Side-chain swaps in an antibody against a DUF2188 protein

The target was a DUF2188 domain-containing protein from Paenibacillus: MEDERKHNIHITPGEDGGWDIQGSGGRKLSHHRTKEEAGHAGRAEAKKAHTELKIHNKDGRISESVSYGNDPFPPKG

The starting antibody Fv, with VH and VL each numbered sequentially, was: VH: QVQLVQSGSEVKKPGASVKVSCKASGYSLGYFHASWVRQAPGQGLEWMGWIIAYERSTKYGNNLQGRVTVTTDTSTATAYMEVRSLTSDDTAVYYCARGGYFLKINSLNVWGQGTLVTVSS VL: DVVMTQSPLSLPVTLGQPASISCRSSQSLLDINGDTSLNWFQQRPGQSPRRLIYKASKRASGVPDRFSGSGSGTTFTLKISRVEAEDVGIYYCMQGVNGRLTFGQGTKVEIK

Predicted starting complex, target first:
Amino acid sequence: MEDERKHNIHITPGEDGGWDIQGSGGRKLSHHRTKEEAGHAGRAEAKKAHTELKIHNKDGRISESVSYGNDPFPPKG
Amino acid sequence: QVQLVQSGSEVKKPGASVKVSCKASGYSLGYFHASWVRQAPGQGLEWMGWIIAYERSTKYGNNLQGRVTVTTDTSTATAYMEVRSLTSDDTAVYYCARGGYFLKINSLNVWGQGTLVTVSS
Amino acid sequence: DVVMTQSPLSLPVTLGQPASISCRSSQSLLDINGDTSLNWFQQRPGQSPRRLIYKASKRASGVPDRFSGSGSGTTFTLKISRVEAEDVGIYYCMQGVNGRLTFGQGTKVEIK
């Protein structure tokens, strides 16, 4: 079974502090000292990949989920 | 403060089952691996399995012959481990431990105090 | 499964002297991101294990700097630069590179 979550962009707490941007298969795309810096980078990656951005807190919860991807009804005008 | 507190010791007869609880405080089980490791008297550490609550994903050690089930109750922040069809070889201290977060390389960075399970006829 | 082999299994040491424990894996512990899935744990008598080292060489929070880890690929070393009485116990290496965890047999460190 293909795991749909594998292609989202995640901002997760770094094991050594800071914040990681993780893409497909858990691949670390970049590391940032602050959540704000990670936020900017994570949004850019999710927009580029046309996918969802999931922002995690250090306590293990998702704080934010934003879609930049797949619109099944794209033509608006 | 991150802490794992386990249920108390148990004495069981061969053929019975045991279910050990592990209550997490200071964090959400969420996307952390909740891992179980046992240690028979005088022996080394043996990984039993882990669960990621929000993924509902599990993985188990090969030496347990399908007798182990790990579960969670996120509403009470509690992980559980059950061993069925107990034999005297299952006498051990059972530890829960917090593993890696989500898709990160797994480790065991916080450990519970351990639960002694004694299986005797 | 990845086999983890420790040596020595018993390590008598003199207080104040260095100690070294070796761990070999049956395959590489590098993950997709270039991180090494090699951990060292200390289990003092009567206590739960505690993590000393992760990613082969990084000290966990609160671990004294006399503990250091090194190695890559399949061969790894834990060093204690000057053994103290509180360092008595059993030391385990562990890998988790493919999500399945395996431990070395343990090395018992005791004072001569």

All structures and outcomes here were predicted by a model, and none was measured experimentally.

The first trial made VH Y101M + VH K104R. The tyrosine had touched target T12, P13 and G60 and hydrogen-bonded to H56, while the lysine bonded to target T12, Q22 and D20. The predicted effect was positive, and both swaps were kept. Methionine covered the same patch without the hydrogen bond. Arginine retained T12 and the D20 salt bridge and reached target E15 and the P13 backbone. Its broader charged tip may have helped, though neither swap was tested alone.

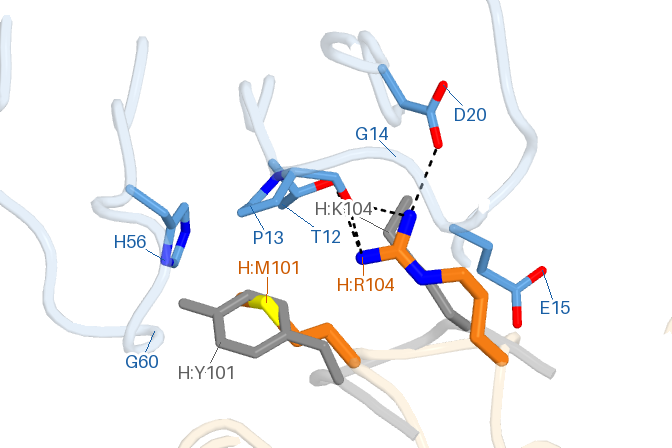
VH Y101M + VH K104R, with old side chains gray, new ones orange, and target residues including T12, P13 and D20 blue. In every panel, a dashed line is a polar contact in that particular model; the description keeps to bonds found in a majority of the models.

Next came VH Y54N + VH F102S + VH S107K + VL Y54Q. The two VH rings had rested against target H10, T12 and I62, the serine grazed E15, and the VL tyrosine hydrogen-bonded to D16. By the model, this variant was far less likely to bind, and it was dropped. No reliable complex emerged, perhaps because removing three aromatic rings cost too much contact surface.

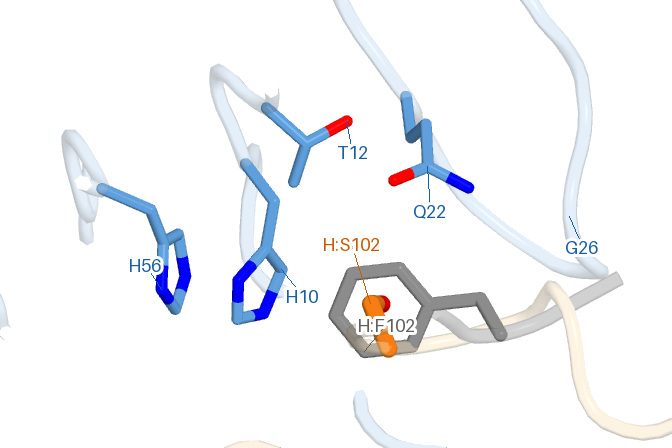
VH F102S with target H10, T12 and H56.

The third trial combined VH A34M + VH E55F + VH F102P. The alanine had no lasting contact, the glutamate by now only brushed target R5, and the phenylalanine lay against H10 and T12. The combination was computed to be favorable and became the best design so far. VH F55 lay along target R5 and K6, whose long side chains can suit an aromatic face, while VH M34 stayed out of contact. Proline took over target T12, P13 and G60 as VH M101 turned to E15, suggesting a rearranged CDR-H3 loop.

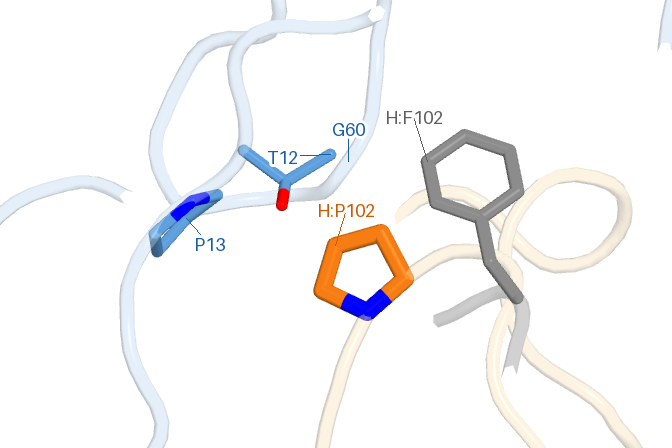
VH F102P with target T12, P13 and G60, the earlier binder overlaid on the new pose.

In VH I52F + VH L103N + VH N106S + VL N33D, only the isoleucine had lacked a partner. Leucine had touched target H10 and H56, VH N106 bonded to target E15, and VL N33 met target R27 and K28. The predicted effect was strongly negative, so nothing was kept. VH N103 moved to target G26, and VH S106 made no replacement bond to E15. Losing a nonpolar cover over the histidines plausibly contributed.

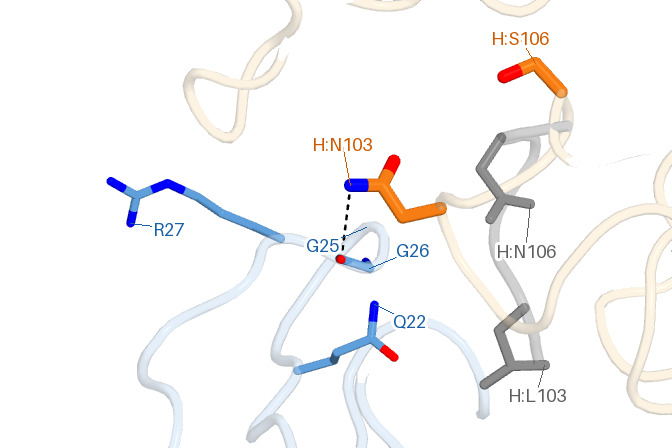
VH L103N + VH N106S with target Q22, G26 and R27, the earlier binder overlaid.

The fifth trial tried VH P102S + VL I32D + VL K55H + VL K58Y. Proline had sat on target T12, P13 and G60, isoleucine on R27, and both lysines at D16. The variant was expected to be a weaker binder and was set aside. Serine found hydrogen bonds to target Q22 and G26, but all three new VL residues lost steady contact, which probably outweighed that gain.

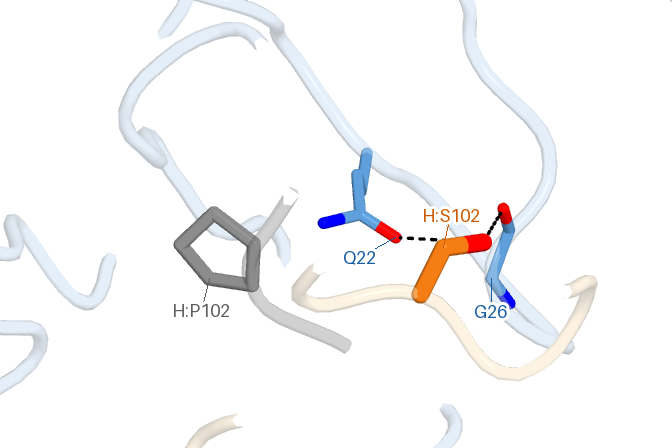
VH P102S with target Q22 and G26, the earlier binder overlaid.

VH Y27F + VH F32M + VH F55L + VH L103S followed. In order, the old residues had grazed target D59, touched D59 and G60, lined R5 and K6, and covered H10 and H56. This set was computed to be highly unfavorable and was discarded. The model could not place the antibody with confidence, so lost aromatic and nonpolar packing was only a possible cause.

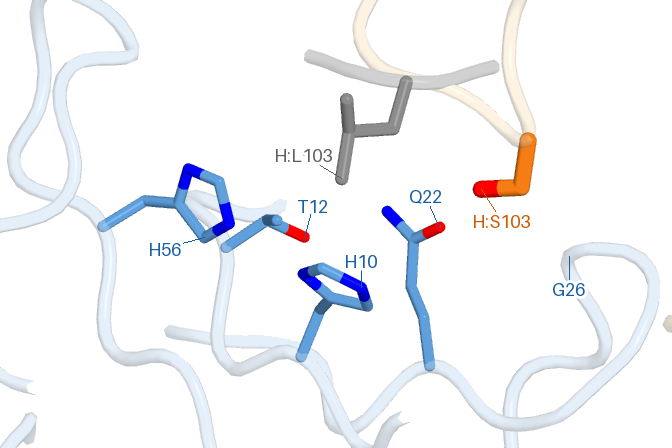
VH L103S with target H10 and H56, the variant overlaid on the earlier pose.

The seventh trial made VH Y31Q + VH F55M + VL D35Y + VL Y54K. VH Y31 had spanned target H56, G60, R61 and I62, and the phenylalanine R5 and K6. The aspartate had paired with target K28, and the VL tyrosine met E15 and D16. Binding became much less likely, by the model, and the swaps were dropped. VL K54 gained a salt bridge to target D16, but the bridge to K28 vanished, glutamine let go of H56 and I62, and methionine left K6. The broad VH rings seemed hard to replace.

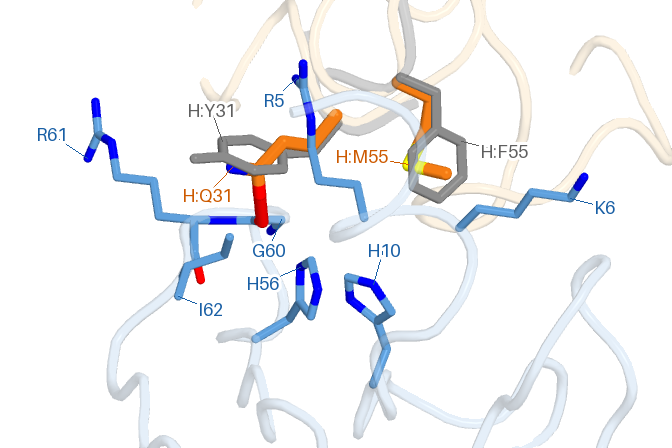
VH Y31Q + VH F55M with target R5, K6, H56 and I62.

Then came VH F55Y + VH S57E + VH I105P + VL N33D. Phenylalanine had lined target R5 and K6, serine scarcely reached K6, isoleucine had no steady partner, and asparagine touched R27 and K28. Expected to be a stronger binder, this became the best design so far. Tyrosine preserved the ring's contacts, aspartate kept a bond to the target K28 backbone, and proline stayed off the target. VH E57 formed a salt bridge with target K6, and VL K58 one with target D16. Better charge pairing was a plausible reason, though no swap was isolated.

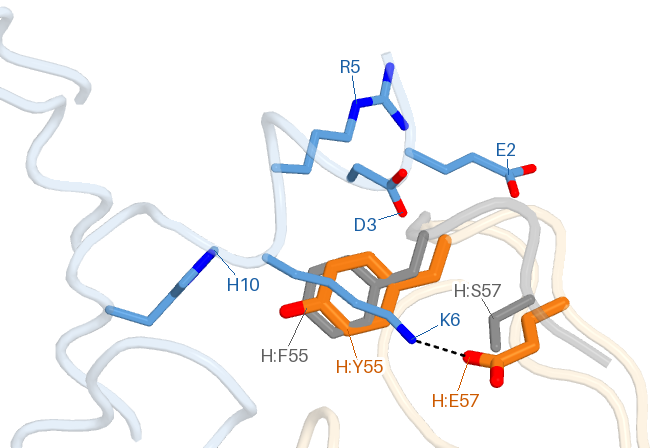
VH F55Y + VH S57E with target R5 and K6.

The ninth trial introduced VH I52M + VH Y55E + VH E57S + VL I32S. VH I52 had no steady contact, the tyrosine and glutamate together held target R5 and K6, and VL I32 leaned on target R27. The predicted effect was negative, leaving the best design so far unchanged. VH E55 made only a backbone hydrogen bond to target R5, the K6 bridge disappeared, and contact with R27 faded. An acid apparently served better at VH position 57 than at 55.

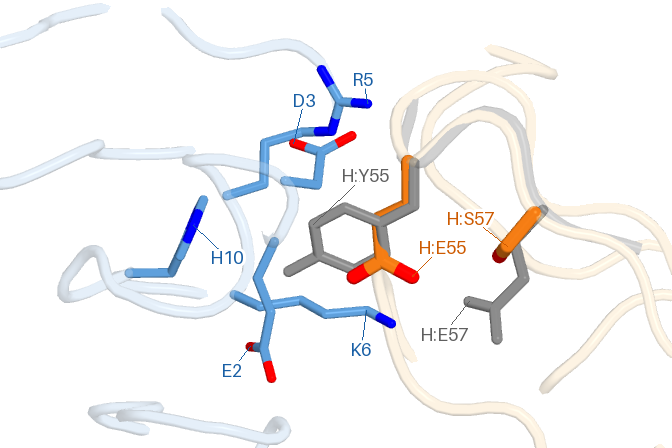
VH Y55E + VH E57S with target R5 and K6.

Before VH S28D + VH Y55H + VH L103T, serine had met target D59 and R61, tyrosine R5 and K6, and leucine H10. The result was expected to be a much weaker binder and was not kept. Aspartate added a salt bridge to target R61, but histidine lost R5 and threonine left H10 for G26. The added charge pair apparently could not offset the lost packing.

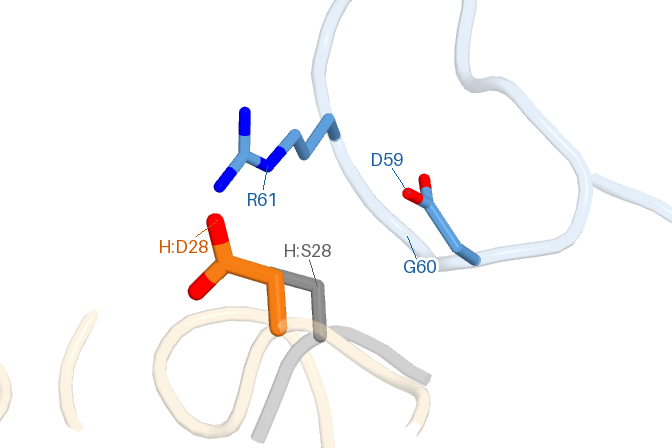
VH S28D with target D59, G60 and R61.

The eleventh trial was VH Y55F + VH G100L + VL D35V. Tyrosine had lined target R5 and K6, glycine skimmed E15, and aspartate paired with K28. The swaps were computed to be unfavorable and were dropped. Phenylalanine kept the ring's contacts and added target G25 and G26, but the K28 bridge went and VH S28 lost its hold. Since phenylalanine had served here earlier, the other swaps were likelier causes.

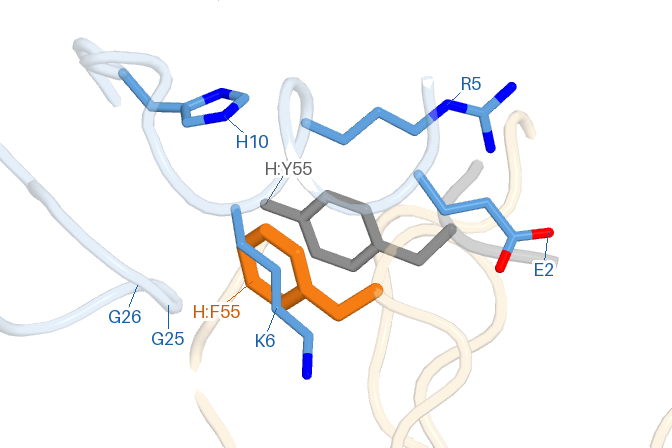
VH Y55F with target R5, K6, G25 and G26.

VH Y54F + VH P102Y replaced a tyrosine touching target R5, H10 and I62 and a proline touching T12, P13 and Q22. By the model, the variant was less likely to bind, and it was set aside. VH Y102 reached widely, including to target K6, H10 and G23, while VH F54 and VH L103 both lost target H10. The large ring may have displaced its neighbors, so its new contacts came at a price.

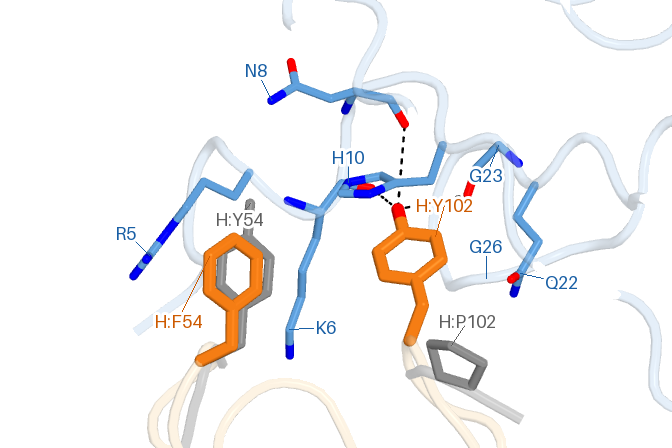
VH Y54F + VH P102Y with target K6, H10 and Q22, the earlier binder overlaid.

The thirteenth trial made VH R56Y + VH P102E + VH R104I + VL D33E. VH R56 had sat near the like-charged target R5, proline on T12 and P13, the other arginine on Q22 and G26, and aspartate on K28. A large negative effect was predicted, and the set was discarded. With no dependable structure, contacts could not explain it, though disruption of CDR-H3 was possible.

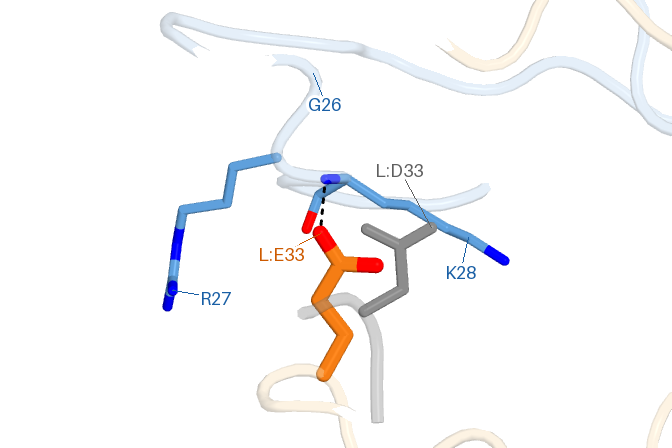
VL D33E with target G26, R27 and K28.

In VH G100N + VL D33G + VL D35G, the glycine had brushed target E15 and both aspartates had held K28. This was computed to be very unfavorable and was not carried forward. The antibody shifted, neither new glycine held target K28, and VH S28 left target D59 and R61. The VL loop's grip on K28 may have helped orient the whole antibody.

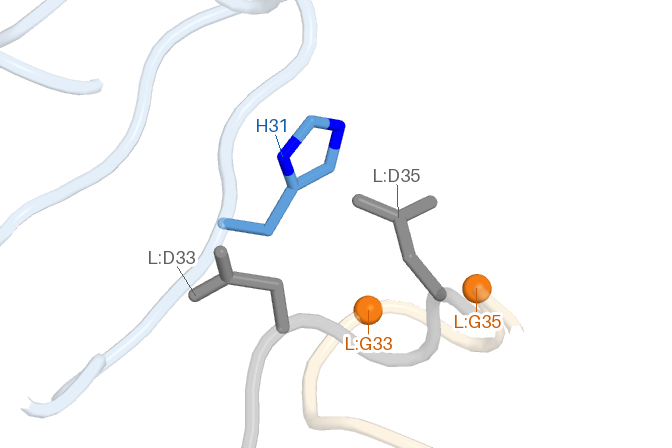
VL D33G + VL D35G with target H31, the earlier binder overlaid.

The fifteenth trial combined VH F32Y + VH R104T + VL K55N. Phenylalanine had touched target G60, arginine Q22 and G26, and lysine had paired with D16. The variant was far less likely to bind, by the model, and was dropped. Tyrosine kept G60, but threonine hardly reached Q22, and neither VL N55 nor VL K58 lay against target D16. Shortening two long, positive side chains probably mattered most.

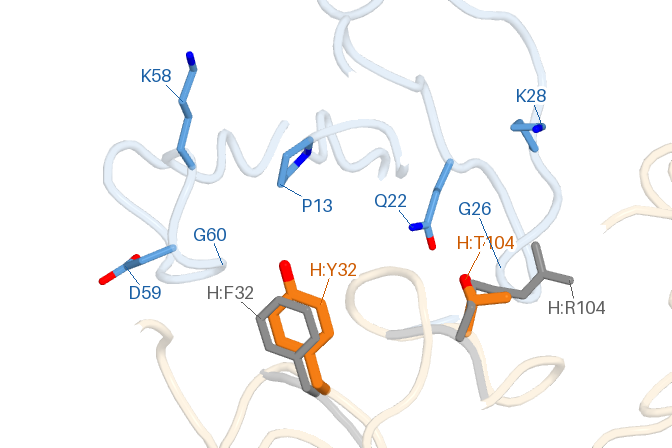
VH F32Y + VH R104T with target Q22, G26 and G60.

The overall best design came from the eighth trial and was expected to be a much stronger binder than the start, with a confidently modelled interface. It carried VH A34M + VH E55Y + VH S57E + VH Y101M + VH F102P + VH K104R + VH I105P + VL N33D.

Its sequence was: VH: QVQLVQSGSEVKKPGASVKVSCKASGYSLGYFHMSWVRQAPGQGLEWMGWIIAYYRETKYGNNLQGRVTVTTDTSTATAYMEVRSLTSDDTAVYYCARGGMPLRPNSLNVWGQGTLVTVSS VL: DVVMTQSPLSLPVTLGQPASISCRSSQSLLDIDGDTSLNWFQQRPGQSPRRLIYKASKRASGVPDRFSGSGSGTTFTLKISRVEAEDVGIYYCMQGVNGRLTFGQGTKVEIK

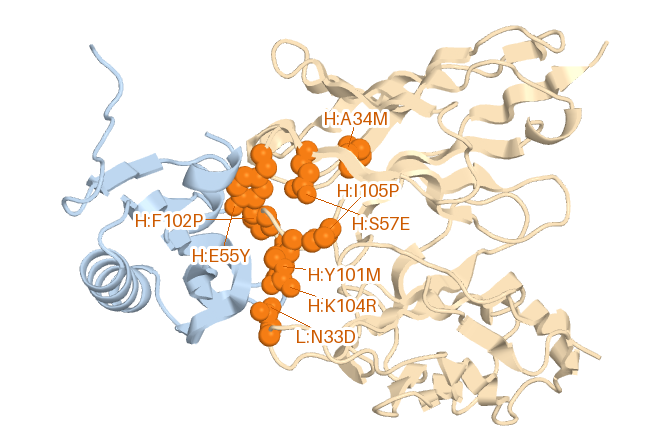
The final complex, with the target pale blue, the antibody pale orange, and side chains differing from the start as orange spheres.

Although swaps were only tested in groups, the predictions favored a consistent pattern. In VH, they favored aromatic rings at 31 and 54 around target H56, I62 and H10, tyrosine or phenylalanine at 55 along target R5 and K6, and an acid at 57 for K6. In CDR-H3, they preferred compact VH P102, nonpolar VH L103 and long, positive VH R104. In VL, they favored nonpolar I32 against target R27, acidic D35 beside target K28, and Y54, K55 and K58 around target D16. They disfavored sets that removed those rings, made VH 103 polar or broke the charge pairs, even when new hydrogen bonds or salt bridges appeared elsewhere.